Fitting a minibinder to a Nocardioides sensory transduction regulator

This site poses a problem of mixed chemistry. Across its strands, helices and loops, hydrophobic side chains lie among acidic and basic ones. A binder has to cover the greasy surface while giving any charge it buries a partner to replace the water it loses.

The target is a sensory transduction regulator from Nocardioides, possibly a single domain of it: MSPVDVVRTWLEDNEIGFEETEDGTFSFSLPGERKLQTPVRLDLGPHSLGIHAFVCRRPDEQFERVYRWLLERNMKMYAVAFGIDHHGDIYLDARLPLSSVTTDDLDRLLGSVLTYADEAFNTILELGFESSIRKEWAWRIERGESTANLEAFRGWLEQ

The starting binder has 64 residues: MKITLEEFKKKMKDKGYKLIREYETDLYVFMYFKSDKDEKFYRWDKKFQKVYDGDFIPVLGYDN

This is the structural model for those sequences.
Amino acid sequence: MSPVDVVRTWLEDNEIGFEETEDGTFSFSLPGERKLQTPVRLDLGPHSLGIHAFVCRRPDEQFERVYRWLLERNMKMYAVAFGIDHHGDIYLDARLPLSSVTTDDLDRLLGSVLTYADEAFNTILELGFESSIRKEWAWRIERGESTANLEAFRGWLEQ
Amino acid sequence: MKITLEEFKKKMKDKGYKLIREYETDLYVFMYFKSDKDEKFYRWDKKFQKVYDGDFIPVLGYDN
Repeated sequence: MSPVDVVRTWLEDNEIGFEETEDGTFSFSLPGERKLQTPVRLDLGPHSLGIHAFVCRRPDEQFERVYRWLLERNMKMYAVAFGIDHHGDIYLDARLPLSSVTTDDLDRLLGSVLTYADEAFNTILELGFESSIRKEWAWRIERGESTANLEAFRGWLEQ
Repeated sequence: MKITLEEFKKKMKDKGYKLIREYETDLYVFMYFKSDKDEKFYRWDKKFQKVYDGDFIPVLGYDN
């Protein structure tokens, strides 16, 4: 099976909708519990498959605390790492040699991407977005707007 | 089917939505739209020129 066929098969087996180019770029989202959608880009190159999952935009504050926490998490993670791009946006990134592009390895790797993104999401927001979250909560309460998108933070917002 | 970012924004405006916030990353543009009834969050993929359901956090903020 070609690497392209392996990726396509994995997506179809998991019932994930996706877009694909002729040159081996794939785009899709992984559903989570805390981070409801994790956008993923796969780029098939001549020697490897690149995996790039968007976790969170650049923090508004305490970016040094956020990035330190991510670096410490990286030491305990399977085969992927948190990183930042030149804008400071946070991704999970991995690269597989083409010989490692199998449905079993892809399942393990992309399952880890989803798990790590989902598990880290609230901590990233608490460390890097606390002031912005508190201001958004207050603004929505004052205007009678929905706070549903901030429900995960209700516990500490109400303290 | 492909849609340009400007075509999508016009489509939403024609439906009665106002663009409140927008955040651009290397790969995506995240958008927050609001109408009298509800709010909607979208992600536009720069490579594929397609719109997906988005997340609130990329557009978190009070400046627009």

Nothing here is measured in a laboratory: both the structures and the effects of substitutions are computed. Each step makes substitutions in the binder and compares the result with the working design, the best one so far.

The first step is D63W, and the mutant should bind the target about as well as the starting design. Neither aspartate nor tryptophan makes a steady contact from this loop position, so the added ring appears to go unused. D63 stays.

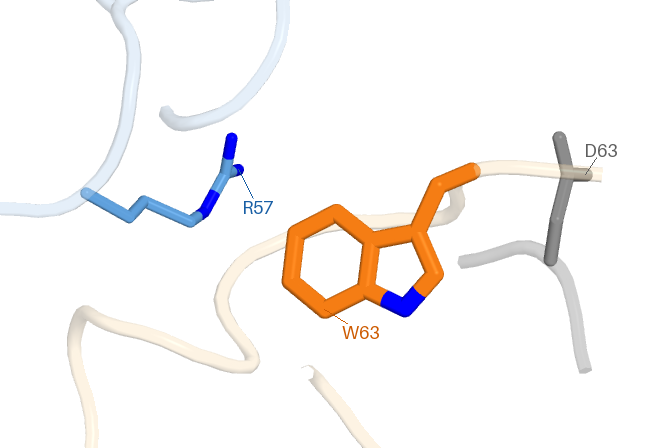
D63W near target R57, with the old binder laid onto the new pose; close-ups show old side chains in gray, new ones in orange and target residues in blue. Throughout, dashed lines are the polar contacts of just the one model drawn; some don't hold up in repeat predictions, and the text doesn't count them.

For the Y28T, F30M, K47R, L60A variant, predicted affinity falls. Threonine loses the packing of binder Y28 on target P39. Alanine keeps target S132 and reaches K135, but gives up leucine's contacts with F129, I133 and E136 and a backbone hydrogen bond to R57. Binder M30 still meets target F54, and R47 gains a salt bridge to target D23. Lost hydrophobic packing is a plausible cause, though no substitution is isolated. None is kept.

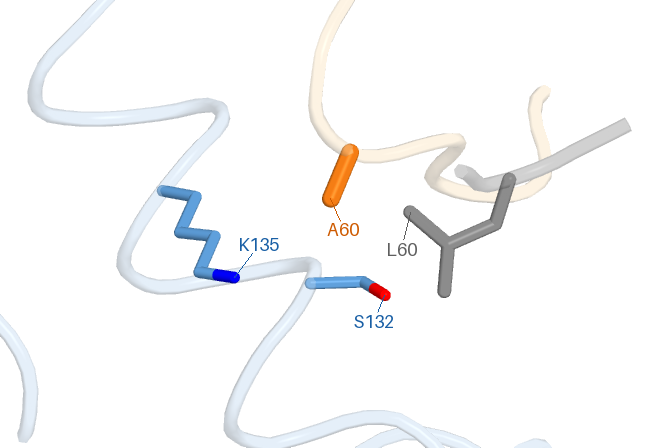
L60A beside target S132 and K135, with the old binder laid onto the new pose.

Applied to the working design, Y52E is predicted to be binding-neutral. This strand 4 tyrosine only grazes target E19, and glutamate finds no lasting partner, so there seems little to lose in this pose. Y52 stays.

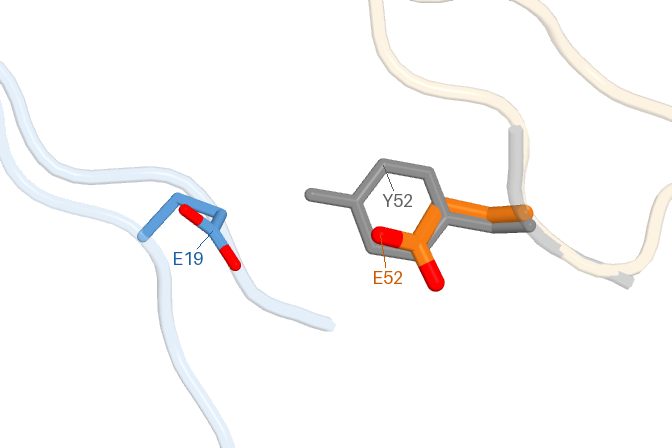
Y52E beside target E19.

The K47F, K50R, F56L variant shows no real change in computed affinity. Binder F47 extends its packing from target T25 to T21 and R41, and R50 preserves the salt bridge to target E19. Meanwhile, L56 loses touch with target R140, and binder D45 loses its salt bridge to R41. Gains and losses may cancel, and the set is dropped.

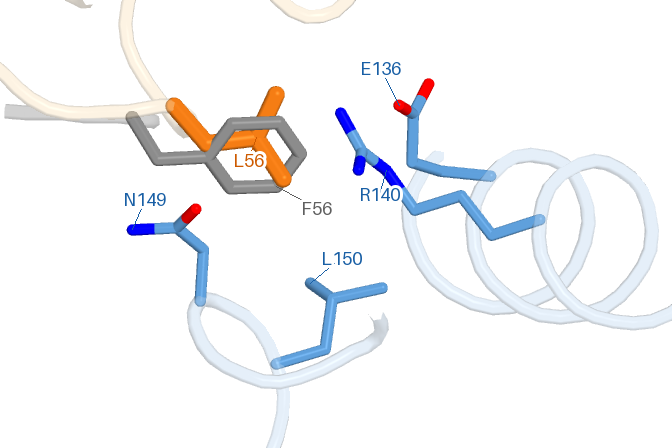
F56L among target E136, R140, N149 and L150.

If R43Y is applied, binding is predicted to go up. The strand 3 arginine hydrogen-bonds to target S29 and packs on P39, whereas tyrosine packs on both. Nearby, binder F30 reaches P39, and Y52 gains a hydrogen bond to the backbone of target S27. A flat, neutral ring probably suits this uncharged patch better than a flexible cation does. R43Y enters the working design.

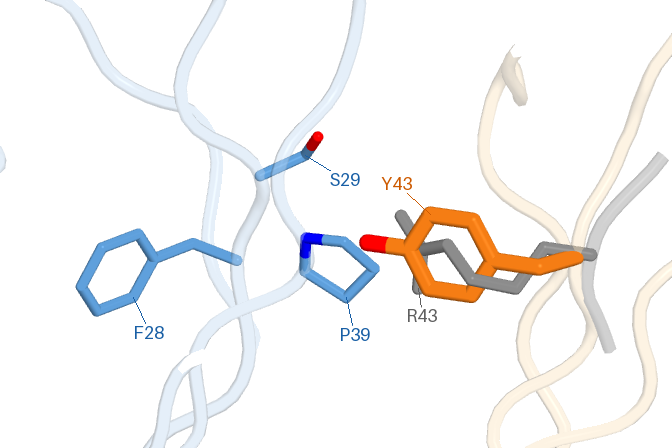
R43Y with target F28, S29 and P39.

Should the binder carry Y23E, D26P, F30Y and Y52H, its affinity is expected to fall sharply. Binder E23 loses tyrosine's contacts with target D89, P26 loses the hydrogen bonds to target H86 and H87, and Y30 leaves target P39. Binder Y52, by now bonded to target S27 and resting on F28, becomes a histidine that merely brushes the strand. With so much disturbed, the blame cannot be divided. The set is discarded.

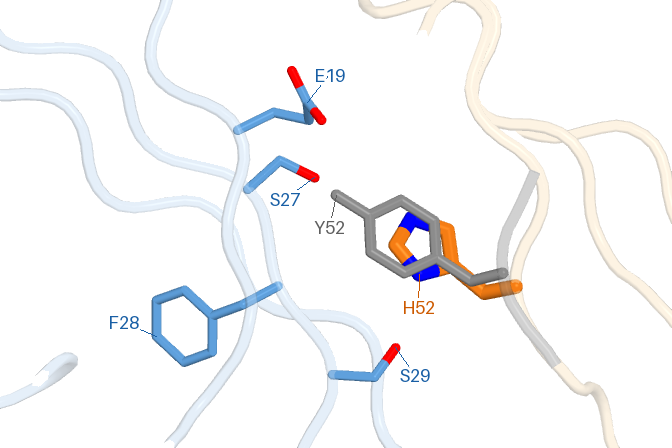
Y52H with target E19, S27, F28 and S29.

The Y28G, K47D, F56H, G61Y mutant should bind much less avidly than the working design. It yields no reliable pose, so only the old contacts can be read. Glycine removes the ring lying on target P39, while the substitutions at 47 and 56 alter side chains resting on target T25 and R41, and on N149 and L150. The cause remains uncertain, and nothing is kept.

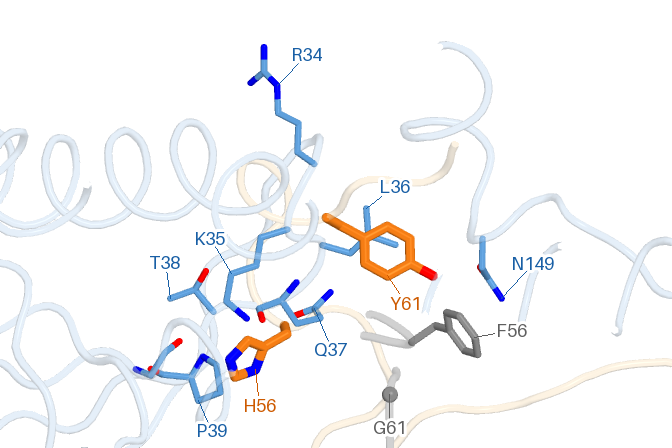
F56H and G61Y, with the variant laid onto the earlier design's pose and target residues including P39, F54 and N149.

For the R21K, F48R, D55K variant, predicted affinity drops steeply, again without a dependable pose. In the working design, binder R21 pairs with target E136, D55 bonds to the backbone of target L36, and F48 lies across target E19 to T21, T25 to S27, and R41. Replacing that well-seated ring with a charge could be costly, but so could the charge reversal at 55. All three are left behind.

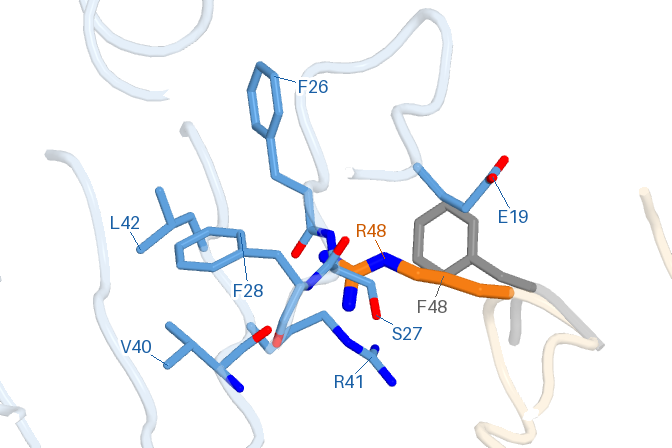
F48R, with the variant laid onto the earlier design's pose and target residues including E19, F26, S27 and R41.

Together, Y32G, K50N and G61Y are predicted to leave binding about level. The binder gives up a hydrogen bond from position 32 to target R140 and a salt bridge from 50 to target E19, while Y61 finds no steady contact. Those polar links may be dispensable, or offset by new packing from binder D55 and I57. The working design is unchanged.

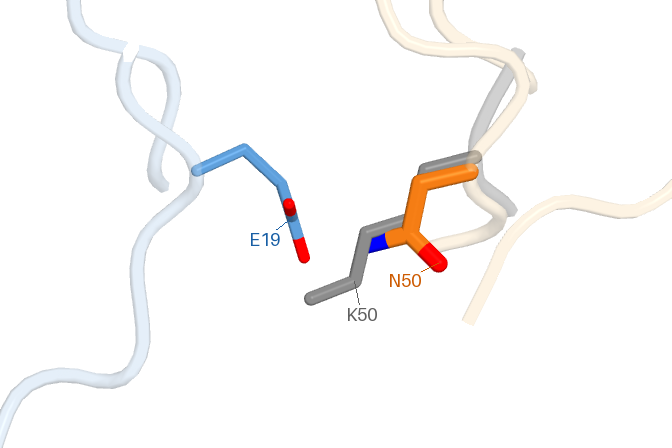
K50N beside target E19.

The L27I, F30M, K47Q, F48Y variant brings a loss in computed affinity. Binder I27 shifts from target R41 to Y91, M30 trades target P39 for R57, and Q47 hydrogen-bonds to R41. Tyrosine at 48 loses phenylalanine's contacts with target E20, F26 and R41, hinting that even an added hydroxyl spoils the fit, although it is not tested alone. The set is dropped.

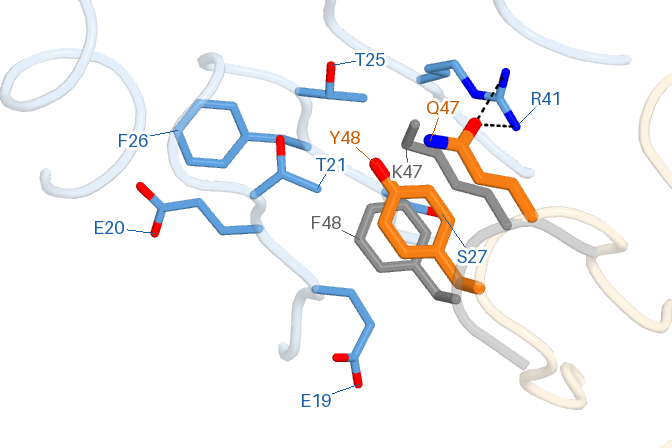
F48Y and K47Q with target E19 to T21, T25 to S27, and R41.

If L60M, G61L and D63W are applied, predicted binding goes up. The binder's tail rearranges: L61 takes over the backbone hydrogen bond to target R57 and packs on helical F129, S132, I133 and E136, while M60 lies against E136, N149 and L150. W63 now packs on target K135, E136 and W139 and hydrogen-bonds to E136. Since D63W alone changed little earlier, its neighbors may be what brings the ring into reach. All three are carried forward.

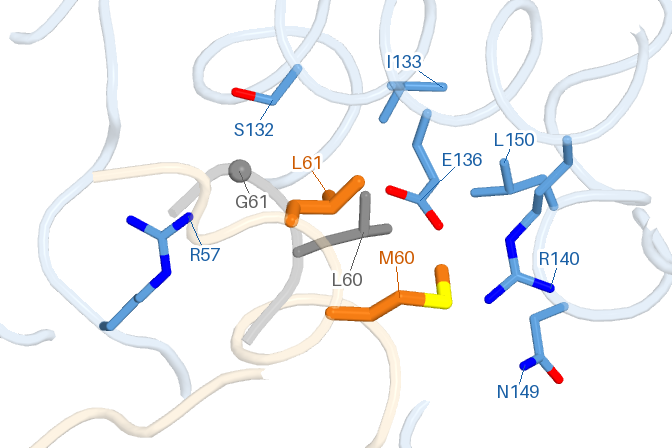
L60M and G61L with target residues including R57, I133, E136 and L150.

Should the binder carry M1H, L27D, K50R and F56P, its affinity is expected to rise. Where leucine only packed on target R41, D27 adds a salt bridge and a backbone hydrogen bond to it, plus a hydrogen bond to target Y91. Binder R50 keeps the salt bridge to target E19 and adds a bond to the backbone of F18. P56 retains target N149 but leaves L36, and H1 skims E19. The new polar network is an attractive explanation, though the credit is shared. All four join the working design.

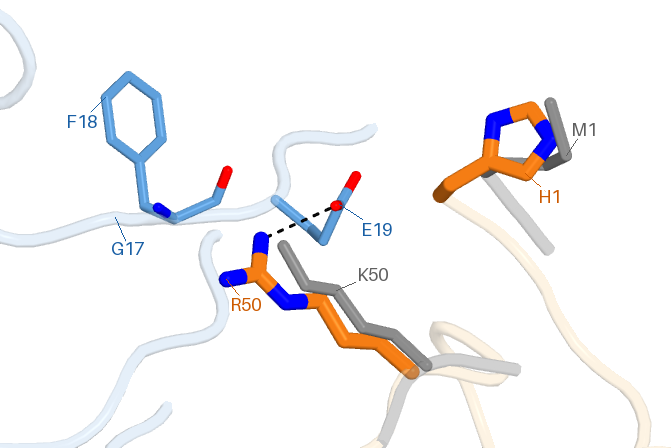
K50R and M1H with target G17, F18 and E19.

The F48W mutant should bind less avidly than the working design. Although larger, tryptophan loses target E20 and F26, and binder D27 loses its hydrogen bonds to target R41 and Y91. This lone substitution suggests that the site fits phenylalanine's shape closely. F48 stays.

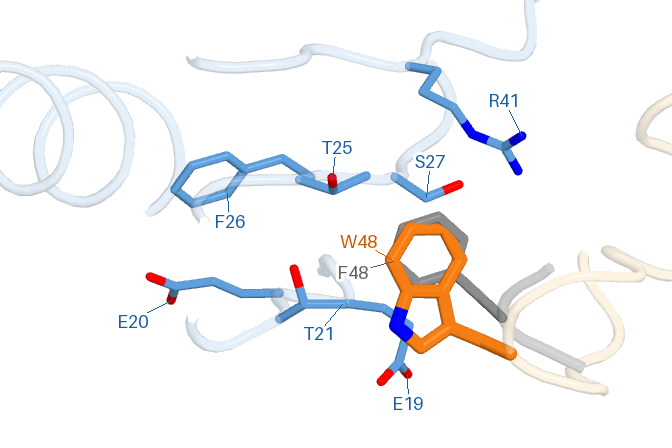
F48W with target E19 to T21, T25 to S27, and R41.

For the L61K variant, predicted affinity falls a long way. Lysine abandons the helical patch around target F129 and I133 and forms a salt bridge with target D60 instead. Binder R21 also loses its pairing with target E136. The new ion pair seems a poor exchange for burying leucine, so L61 remains.

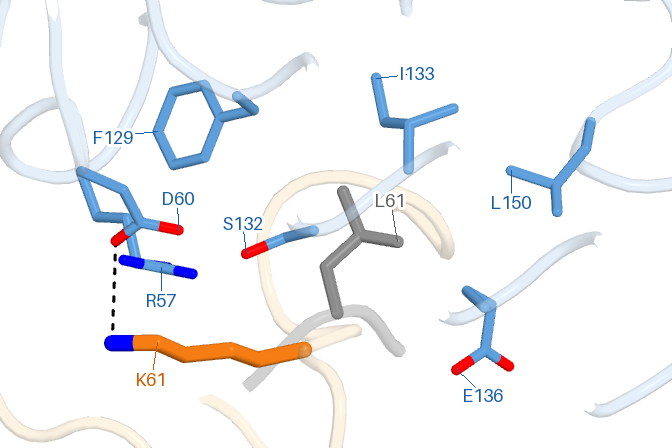
L61K with target residues including D60, F129, I133 and E136.

Applied to the working design, Y43A is predicted to disfavor binding. Alanine cannot reach target P39 and makes no other steady contact. Read alongside R43Y, this suggests that the ring itself contributes, beyond simply removing arginine's charge. Y43 is retained.

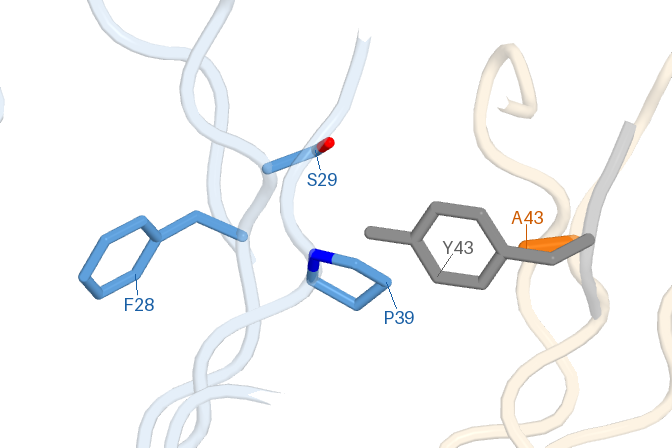
Y43A with target F28, S29 and P39.

The R21G, F48Y, L61G variant shows a large loss in computed affinity. Glycine at 21 removes the salt bridge to target E136, and glycine at 61 vacates the helical patch. Binder Y48 bonds to the backbone of target T25 but again loses E20 and F26. The result fits the earlier evidence at 48 and 61 without separating the three effects. None is kept.

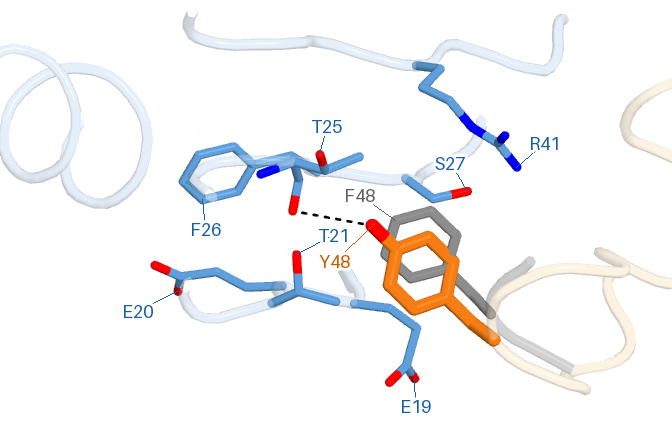
F48Y with target E19 to T21, T25 to S27, and R41.

If H1T is applied, predicted binding stays flat. Histidine hardly reaches target E19, while threonine makes a backbone hydrogen bond to it. A bond at a chain end, which is probably mobile, may be worth little. H1 stays.

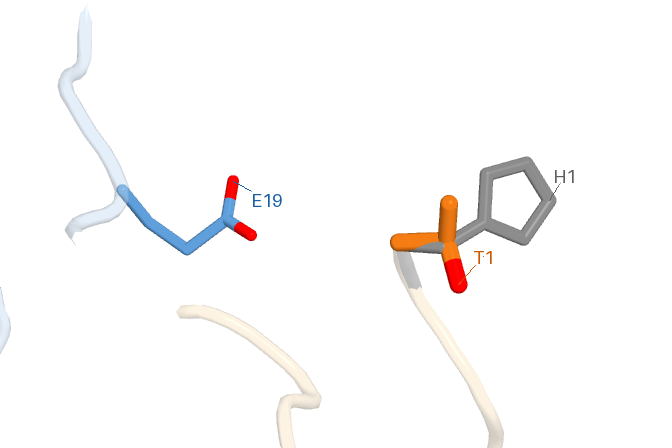
H1T beside target E19.

The best design carries M1H, L27D, R43Y, K50R, F56P, L60M, G61L and D63W. It has a confidently modelled interface and is predicted to bind far better than the start: HKITLEEFKKKMKDKGYKLIREYETDDYVFMYFKSDKDEKFYYWDKKFQRVYDGDPIPVMLYWN

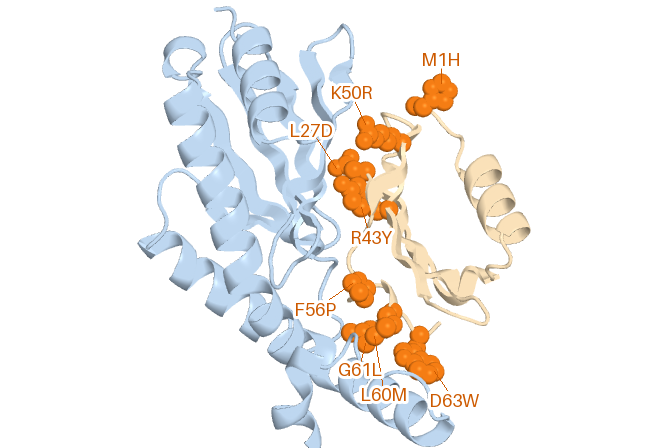
The final complex, with the target in pale blue, the binder in pale orange and side chains that differ from the start as orange spheres.

The predictions favor well-fitted hydrophobic side chains at three binder positions, each supported by a single substitution. Position 48 favors phenylalanine against the target strands around E19 and F26, position 43 favors tyrosine over target P39, and position 61 favors leucine against target F129 and I133. Binder M60 and W63 extend the coverage toward target L150 and W139, and Y28 and F30 cover target F54, though the evidence for these comes from grouped changes.

Around that packing, the favored design matches charges: binder D27 and D45 with target R41, R50 with target E19, and R21 with target E136. Their individual worth is less certain, and the link to E19 can be lost with little net change. The predictions argue against replacing F48, shrinking Y43, putting lysine in place of L61, or counting on a large side chain where the backbone does not bring it to the target.